Interviewer: This site on the RNA chaperone Hfq from Thermoactinomycetaceae mixes charged, polar and hydrophobic side chains, so a binder has to cover the greasy parts without stranding polar groups away from water. Our candidate is a nanobody, with both chains numbered sequentially rather than by an antibody scheme.

The target is: MDNIQENFLTQLVERNMPVTLFLVNGFQYRGVIRDFDKFTISIEAEGNQFLIFKKMVSTIQTQSPVIAM

The starting nanobody is: QVQLQESGGGLVQPGGSLRLSCAASGFIFRLNIMSWVRQAPGEGREWVSGIERFDDDSDYADSVKGRFTIARDNVKNTLYLLMDSLKSDDTAVYYCAKINYGDRYTISDELVSWGQGTQVTVSS

Modelled complex:
């Protein structure tokens, strides 16, 4: 099941939490995830909007807990 | 603030049909797993059906399979339950539910936001 991934992303979008997206190619994006679908994530960073394919994402880092345990 | 408002309940004869609606606001409807849960008098809550956020993948309790259909309209932010071939055992208050954490089967009060419910009564 991909419930953890999509629950996590839903919270990031709804709460407008700043994140760092680390990509498998070594690039990273610091910003706010604005939307996502099954294959992609839309992130706004430094006034630009980027469409990131999920398969390129290694890690999503937040500064605060996203899912209550 | 999450708001879920059910409607469409009522009194119906066995074999009849009803369409329940749940108007949703206060959250991004299309990004959330939704479900229907019912509670008959004197009983605990019983999961009825759940639907995923992207591919309309859905599932049903065995007691309602083939008779009930869950659907969502992400433009109108509305969840539906189409109920056919109703039986007296379907008499209950039906709740719309937003899954805050978990999957389409989750019924824990700590993990789910509920509507106020709509009464369905099946009697001849």
């Amino acid at each position: 099941m991909d419930n953890i991934q999509e629950n996590f992303l839903t919270q990031l979008v709804e709460r407008n939490m700043p994140v760092t997206l680390f990509l498998v190619n070594g690039f990273q994006y610091r910003g706010v995830i604005r939307d996502f679908d099954k294959f992609t994530i839309s992130i706004e960073a430094e006034g630009n909007q980027f469409l990131i394919f999920k398969k390129m994402v290694s890690t999503i880092q937040t500064q605060s807990p996203v899912i209550a345990m | 603030q999450v708001q879920l408002q059910e409607s469409g309940g009522g009194l119906v004869q066995p074999g009849g049909s009803l369409r329940l609606s749940c108007a949703a606001s206060g959250f991004i409807f299309r990004l959330n797993i939704m479900s229907w849960v019912r509670q008959a008098p004197g009983e605990g809550r019983e999961w009825v059906s759940g639907i995923e956020r992207f591919d309309d993948d859905s599932d049903y309790a065995d007691s309602v399979k083939g008779r009930f259909t869950i659907a969502r309209d992400n433009v109108k932010n509305t969840l539906y339950l189409l109920m056919d071939s109703l039986k007296s055992d379907d008499t209950a208050v039906y709740y719309c539910a937003k899954i805050n954490y978990g999957d389409r089967y989750t019924i824990s009060d700590e993990l789910v936001s509920w509507g106020q419910g709509t009464q369905v009564t099946v009697s001849s």

How do they meet?

Designer: All three of the binder's recognition loops, CDR1 to CDR3, touch the target. Every structure and binding change here is a computational prediction, not an experimental observation.

Interviewer: The first trial is Ile28→Asn + Leu31→Asn, in CDR1. What happens?

Designer: Predicted affinity increases, and both changes are kept. Position 28 loses its contacts with target Glu14 and position 31 leaves target Val13, but both new amides hydrogen-bond to target Asp35. Binder Lys98 also gains a salt bridge to target Glu14. Better polar pairing may outweigh the lost packing.

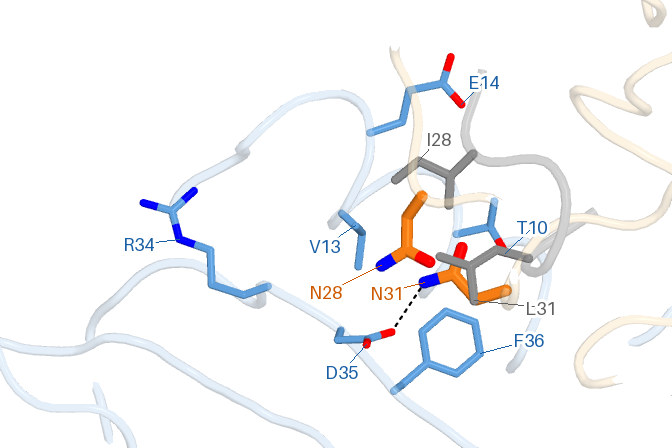
Ile28→Asn + Leu31→Asn near target Val13, Glu14 and Asp35, with old side chains gray, new ones orange and target residues blue. Here and below, any dashes link polar atoms that lie close in one sampled model; the text counts only contacts that most of the models share.

Interviewer: What about Asn28→Arg + Asn100→Gln + Tyr101→Trp?

Designer: Predicted affinity increases again, making this the running best. Arg28 forms a salt bridge with target Asp35, lies against target Val13 and hydrogen-bonds to the backbone of target Arg34. In CDR3, Tyr101 rests only on target Asn7, whereas the larger tryptophan also covers target Phe8, Gln11 and Ile67. Position 100 keeps its backbone bond to target Gln11. The arginine and tryptophan both look useful, though neither is tested alone.

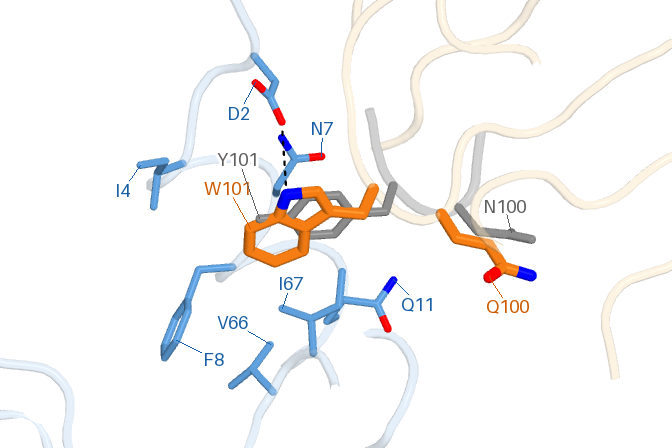
Asn100→Gln + Tyr101→Trp beside target Asn7, Phe8, Gln11 and Ile67.

Interviewer: And Arg53→Lys + Asp56→Phe, in CDR2?

Designer: Predicted affinity decreases sharply, and no reliable binding geometry emerges. In the running best, Arg53 pairs with target Glu6 and hydrogen-bonds to target Asn7 and Thr10, while Asp56 pairs with target Lys38. Lysine keeps the charge but probably cannot reproduce arginine's spread of hydrogen bonds, and phenylalanine cannot form a salt bridge.

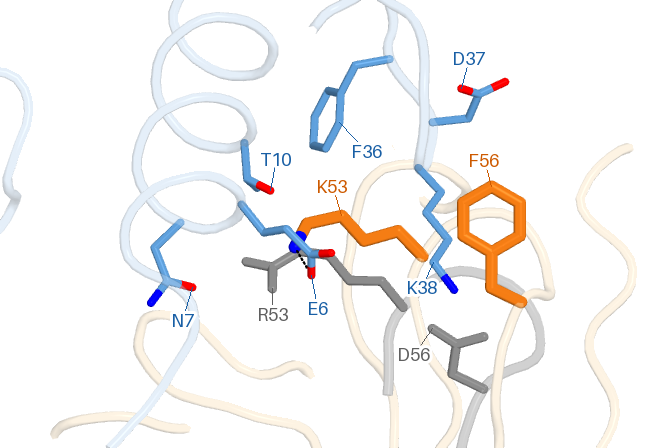
Arg53→Lys + Asp56→Phe with target Glu6, Asn7, Thr10 and Lys38.

Interviewer: How does Asn31→Arg + Trp101→Gly fare?

Designer: There is a large decrease in predicted affinity, with the binder's placement left uncertain. Asn31 fits against target Thr10, Asp35 and Phe36, where arginine may be too long. Glycine removes the whole ring system that covers target Phe8 and Ile67.

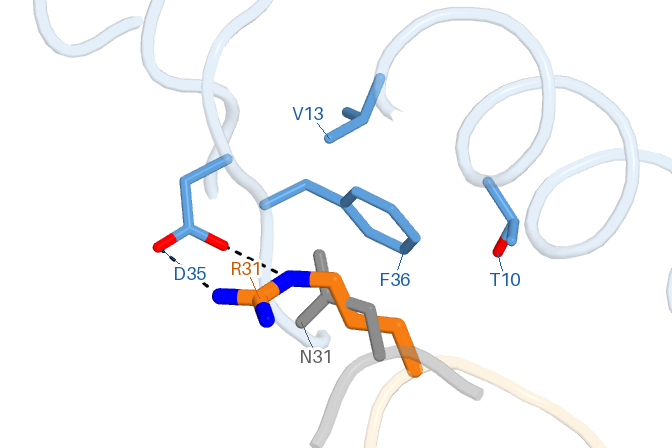
Asn31→Arg among target Thr10, Val13, Asp35 and Phe36.

Interviewer: What does Arg30→Leu + Asn31→Ser do?

Designer: It decreases predicted affinity. Leu30 gives up the salt bridge to target Asp35 and finds no lasting partner. Ser31 still reaches target Asp35 and Phe36 but loses the backbone bond to target Thr10. Either loss could matter.

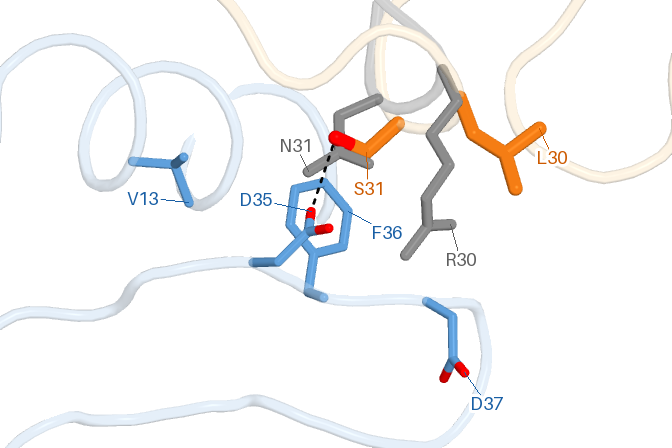
Arg30→Leu + Asn31→Ser near target Asp35 and Phe36.

Interviewer: Suppose the changes are Arg28→Lys + Gly102→Ala.

Designer: Predicted affinity decreases steeply. Lys28 preserves the salt bridge to target Asp35 but not the bond to the backbone of target Arg34. Ala102 loses glycine's backbone bond to target Asn7, and its binder neighbours Gln100 and Asp103 lose hydrogen bonds too. The added methyl may disturb a loop shape that glycine permits.

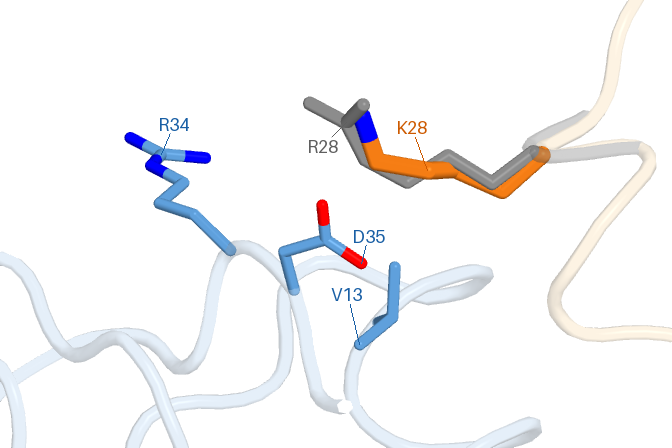
Arg28→Lys beside target Val13, Arg34 and Asp35.

Interviewer: And Arg53→Lys + Gly102→Arg?

Designer: The decrease in predicted affinity is large, and the complex is too uncertain to read new contacts from. Both original residues hydrogen-bond to target Asn7, so these changes may loosen the hold on that helix from CDR2 and CDR3 at once.

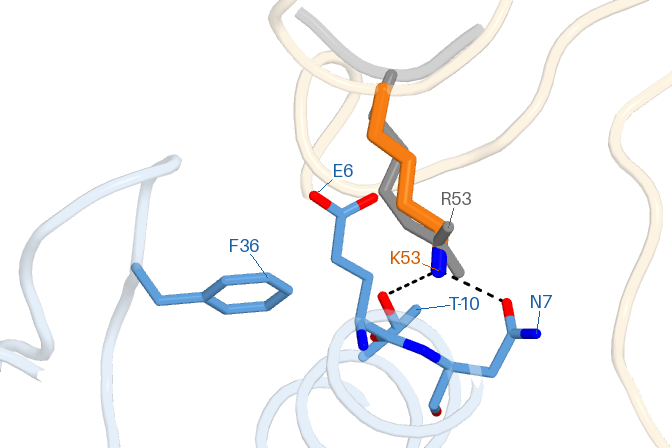
Arg53→Lys with target Glu6, Asn7, Thr10 and Phe36.

Interviewer: What comes of Asn32→Ser + Arg53→His + Trp101→Gln?

Designer: Predicted affinity decreases greatly, with no dependable arrangement of the chains. Asn32 only grazes target Thr10 and Glu14, so I suspect the other changes more. Histidine is shorter than arginine and mostly neutral, a poorer partner for target Glu6, and glutamine lacks tryptophan's broad face.

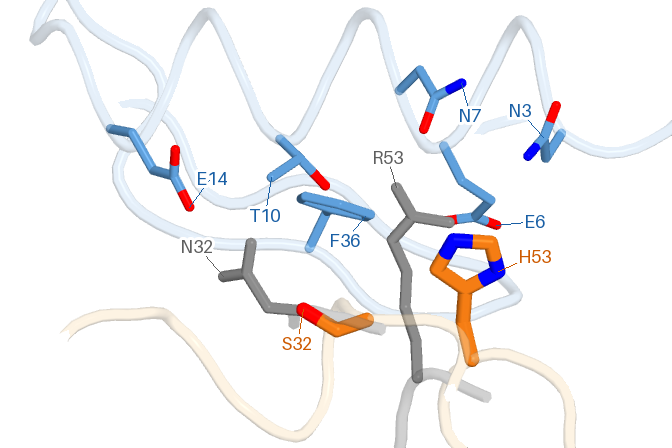
Asn32→Ser + Arg53→His near target Glu6, Asn7, Thr10 and Glu14.

Interviewer: How about Arg28→Ile + Trp101→Gly?

Designer: This pair decreases predicted affinity heavily and leaves the binding mode unresolved. Isoleucine cannot replace the salt bridge to target Asp35, but the starting design has a defined interface with it. That suggests stripping the ring from position 101 is the more disruptive change.

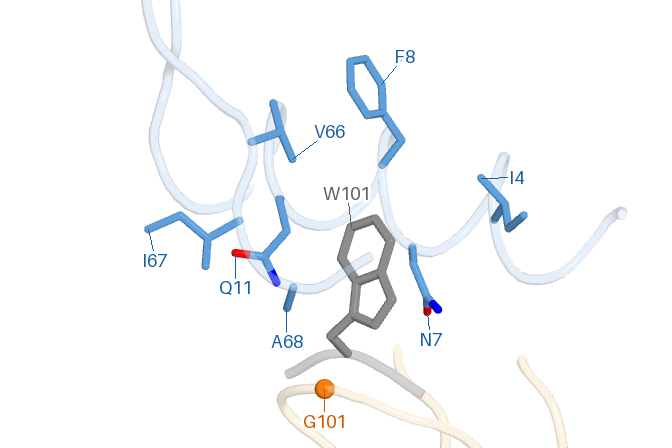
Trp101→Gly beside target Asn7, Phe8, Gln11 and Ile67.

Interviewer: What does Asn32→Tyr + Leu111→Pro give?

Designer: A large decrease in predicted affinity. Tyr32 actually makes firmer contact than asparagine, leaning on target Thr10 and hydrogen-bonding to target Glu14, and position 111 has no stable target contact either way. Those contacts do not explain the result. Proline may distort CDR3, or tyrosine may shift the binder, since its Arg53 loses some contacts and its Asp56 parts from target Lys38.

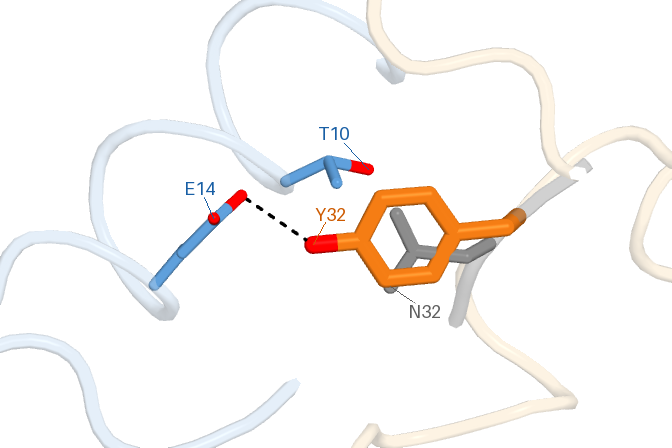
Asn32→Tyr with target Thr10 and Glu14.

Interviewer: And with Asn32→Thr + Trp101→Gly?

Designer: Again predicted affinity decreases sharply, without a trustworthy structure. Asn32 has little contact to lose, while Trp101 spans the target's helix and its Ile67 loop. Every trial so far containing Gly101 ends this way, which implicates the lost packing, although that change never appears alone. The running best is still the design from the second trial.

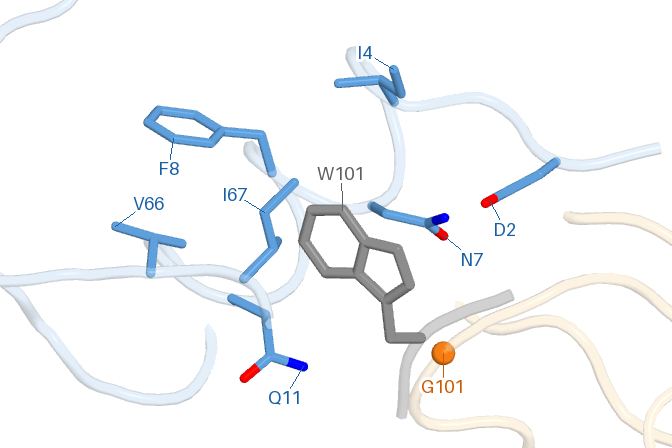
Trp101→Gly near target Ile4, Asn7, Phe8, Gln11 and Ile67.

Interviewer: What happens with Gln100→Asn + Trp101→Phe?

Designer: Predicted affinity decreases by a wide margin. Asn100 keeps the backbone bond to target Gln11. Phe101 retains target Asn7 and Ile67 and picks up target Met69, but no longer covers target Phe8 or Gln11. A smaller aromatic ring seems unable to span this patch.

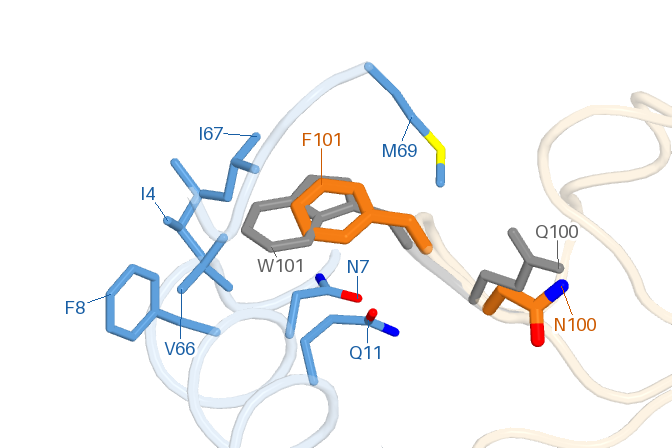
Gln100→Asn + Trp101→Phe with target Asn7, Phe8, Gln11, Ile67 and Met69.

Interviewer: And Asn31→Leu + Glu110→Lys?

Designer: Predicted affinity increases, and this becomes the running best. The restored Leu31 trades a hydrogen bond to target Asp35 for packing against target Val13, and binder Arg28 and Asn32 gain hydrogen bonds to target Glu14. With binder Arg28 and Arg30 both serving target Asp35, an amide at 31 may now be dispensable. Position 110 makes no persistent contact before or after, though its charge reversal could help near an acidic surface.

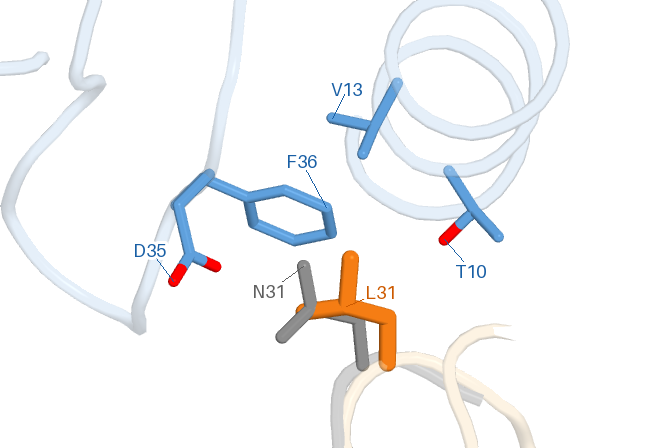
Asn31→Leu among target Thr10, Val13, Asp35 and Phe36.

Interviewer: How does Arg30→Val + Trp101→Gln compare?

Designer: It decreases predicted affinity severely. Val30 loses the salt bridge to target Asp35 and the bond to the backbone of target Phe36. Gln101 exchanges tryptophan's packing for a bond to the backbone of target Ala68. Binder Lys98, Gln100 and Gly102 also lose their links to the helix, suggesting that the ring helps seat CDR3.

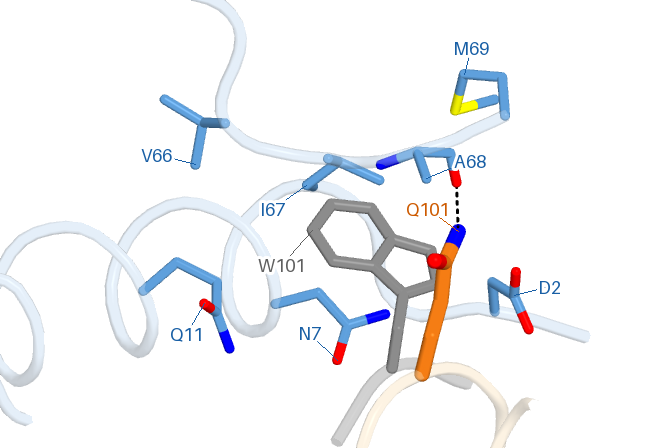
Trp101→Gln near target Asn7, Gln11, Ile67 and Ala68.

Interviewer: What about Arg30→Ala + Asn32→Lys + Tyr105→Leu?

Designer: Predicted affinity decreases strongly, and no convincing complex results. Alanine cannot pair with target Asp35, and lysine, despite its complementary charge, may not fit where Asn32 bonds to target Glu14. Tyr105 only brushes target Met1, but the effects cannot be separated.

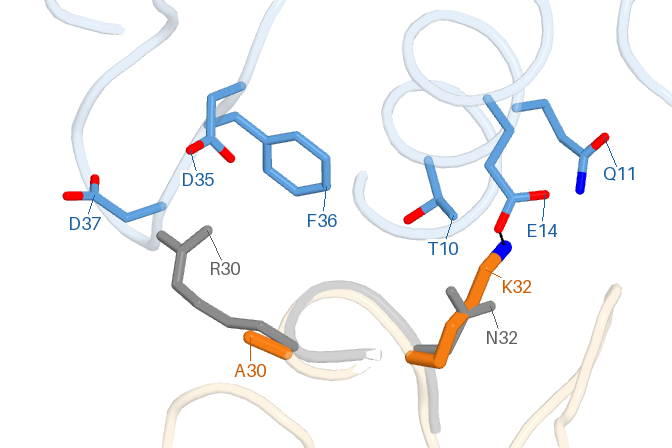
Arg30→Ala + Asn32→Lys with target Glu14, Asp35 and Phe36.

Interviewer: And Arg53→Asp + Phe54→Trp?

Designer: The result is a steep decrease in predicted affinity, with the new contacts in doubt. Aspartate puts a negative charge where arginine pairs with target Glu6, probably causing repulsion. Tryptophan may also crowd the place where Phe54 meets target Phe36, Asp37 and Lys38.

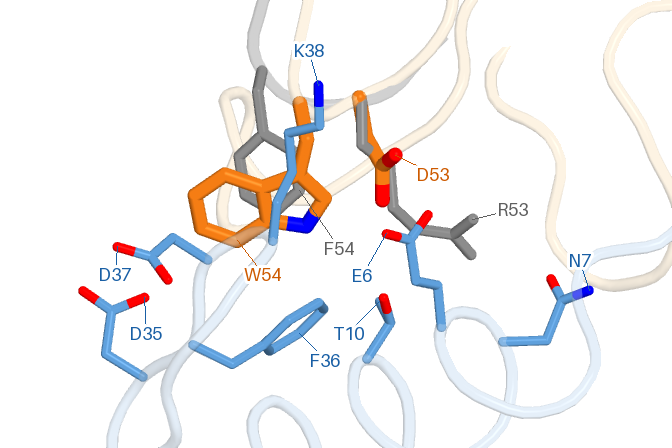
Arg53→Asp + Phe54→Trp, laid onto the earlier design's pose, near target Glu6, Phe36, Asp37 and Lys38.

Interviewer: What does Gly102→Tyr + Asp103→Pro do?

Designer: Predicted affinity decreases. Tyr102 loses the backbone bond to target Asn7 and merely skims target Ala68. Pro103 rests on target Ile67, replacing aspartate's bonds to target Met1 and Asp2. Binder Trp101 also slips off target Phe8 and Gln11, so its fit appears to depend on the adjoining loop.

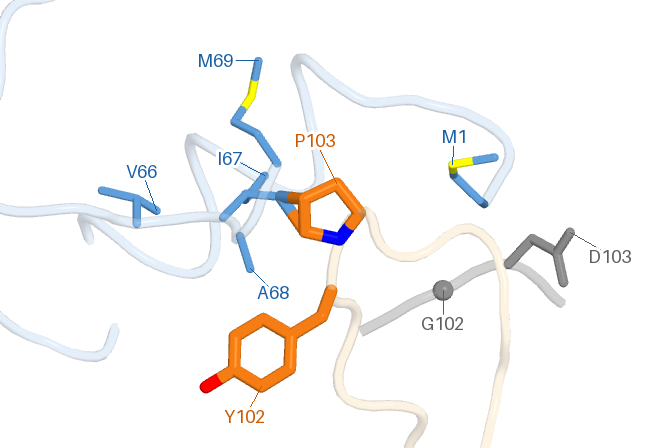
Gly102→Tyr + Asp103→Pro, with the old binder laid onto the new pose, near target Met1, Ile67 and Ala68.

Interviewer: Which design is best overall?

Designer: The one from the Asn31→Leu + Glu110→Lys trial. Its net changes from the start are Ile28→Arg + Asn100→Gln + Tyr101→Trp + Glu110→Lys. Predicted affinity increases greatly over the start, with moderate confidence in the modelled interface.

Its sequence is: QVQLQESGGGLVQPGGSLRLSCAASGFRFRLNIMSWVRQAPGEGREWVSGIERFDDDSDYADSVKGRFTIARDNVKNTLYLLMDSLKSDDTAVYYCAKIQWGDRYTISDKLVSWGQGTQVTVSS

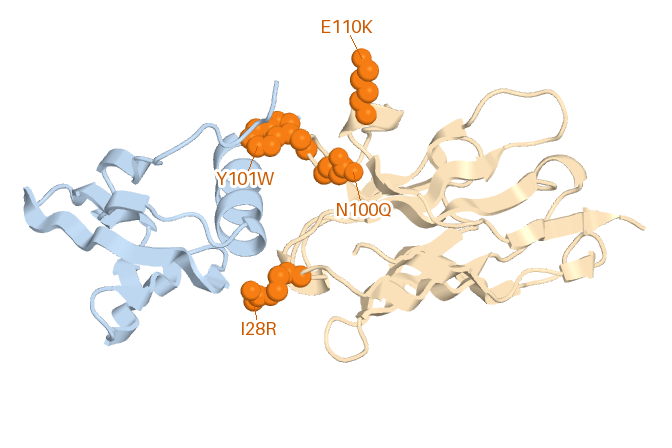
The whole final complex, with the target pale blue, the binder pale orange and side chains that differ from the start as orange spheres.

Interviewer: What does this target want from a binder?

Designer: The predictions favor positive side chains facing its acids: binder Arg28 and Arg30 at target Asp35, Arg53 at target Glu6, and Lys98 at target Glu14, which binder Asn32 also engages. For packing, they favor Leu31 against target Val13 and Phe36 once target Asp35 is satisfied, binder Phe54 nearby, and a broad Trp101 across target Asn7, Phe8, Gln11 and Ile67, followed by glycine at 102.

Because the changes come in groups, each preference is an inference. Still, the predictions argue against shrinking 101, adding a side chain at 102, removing the charge at 30 or 53, or assuming that lysine can stand in for an arginine whose hydrogen bonds reach beyond its salt bridge.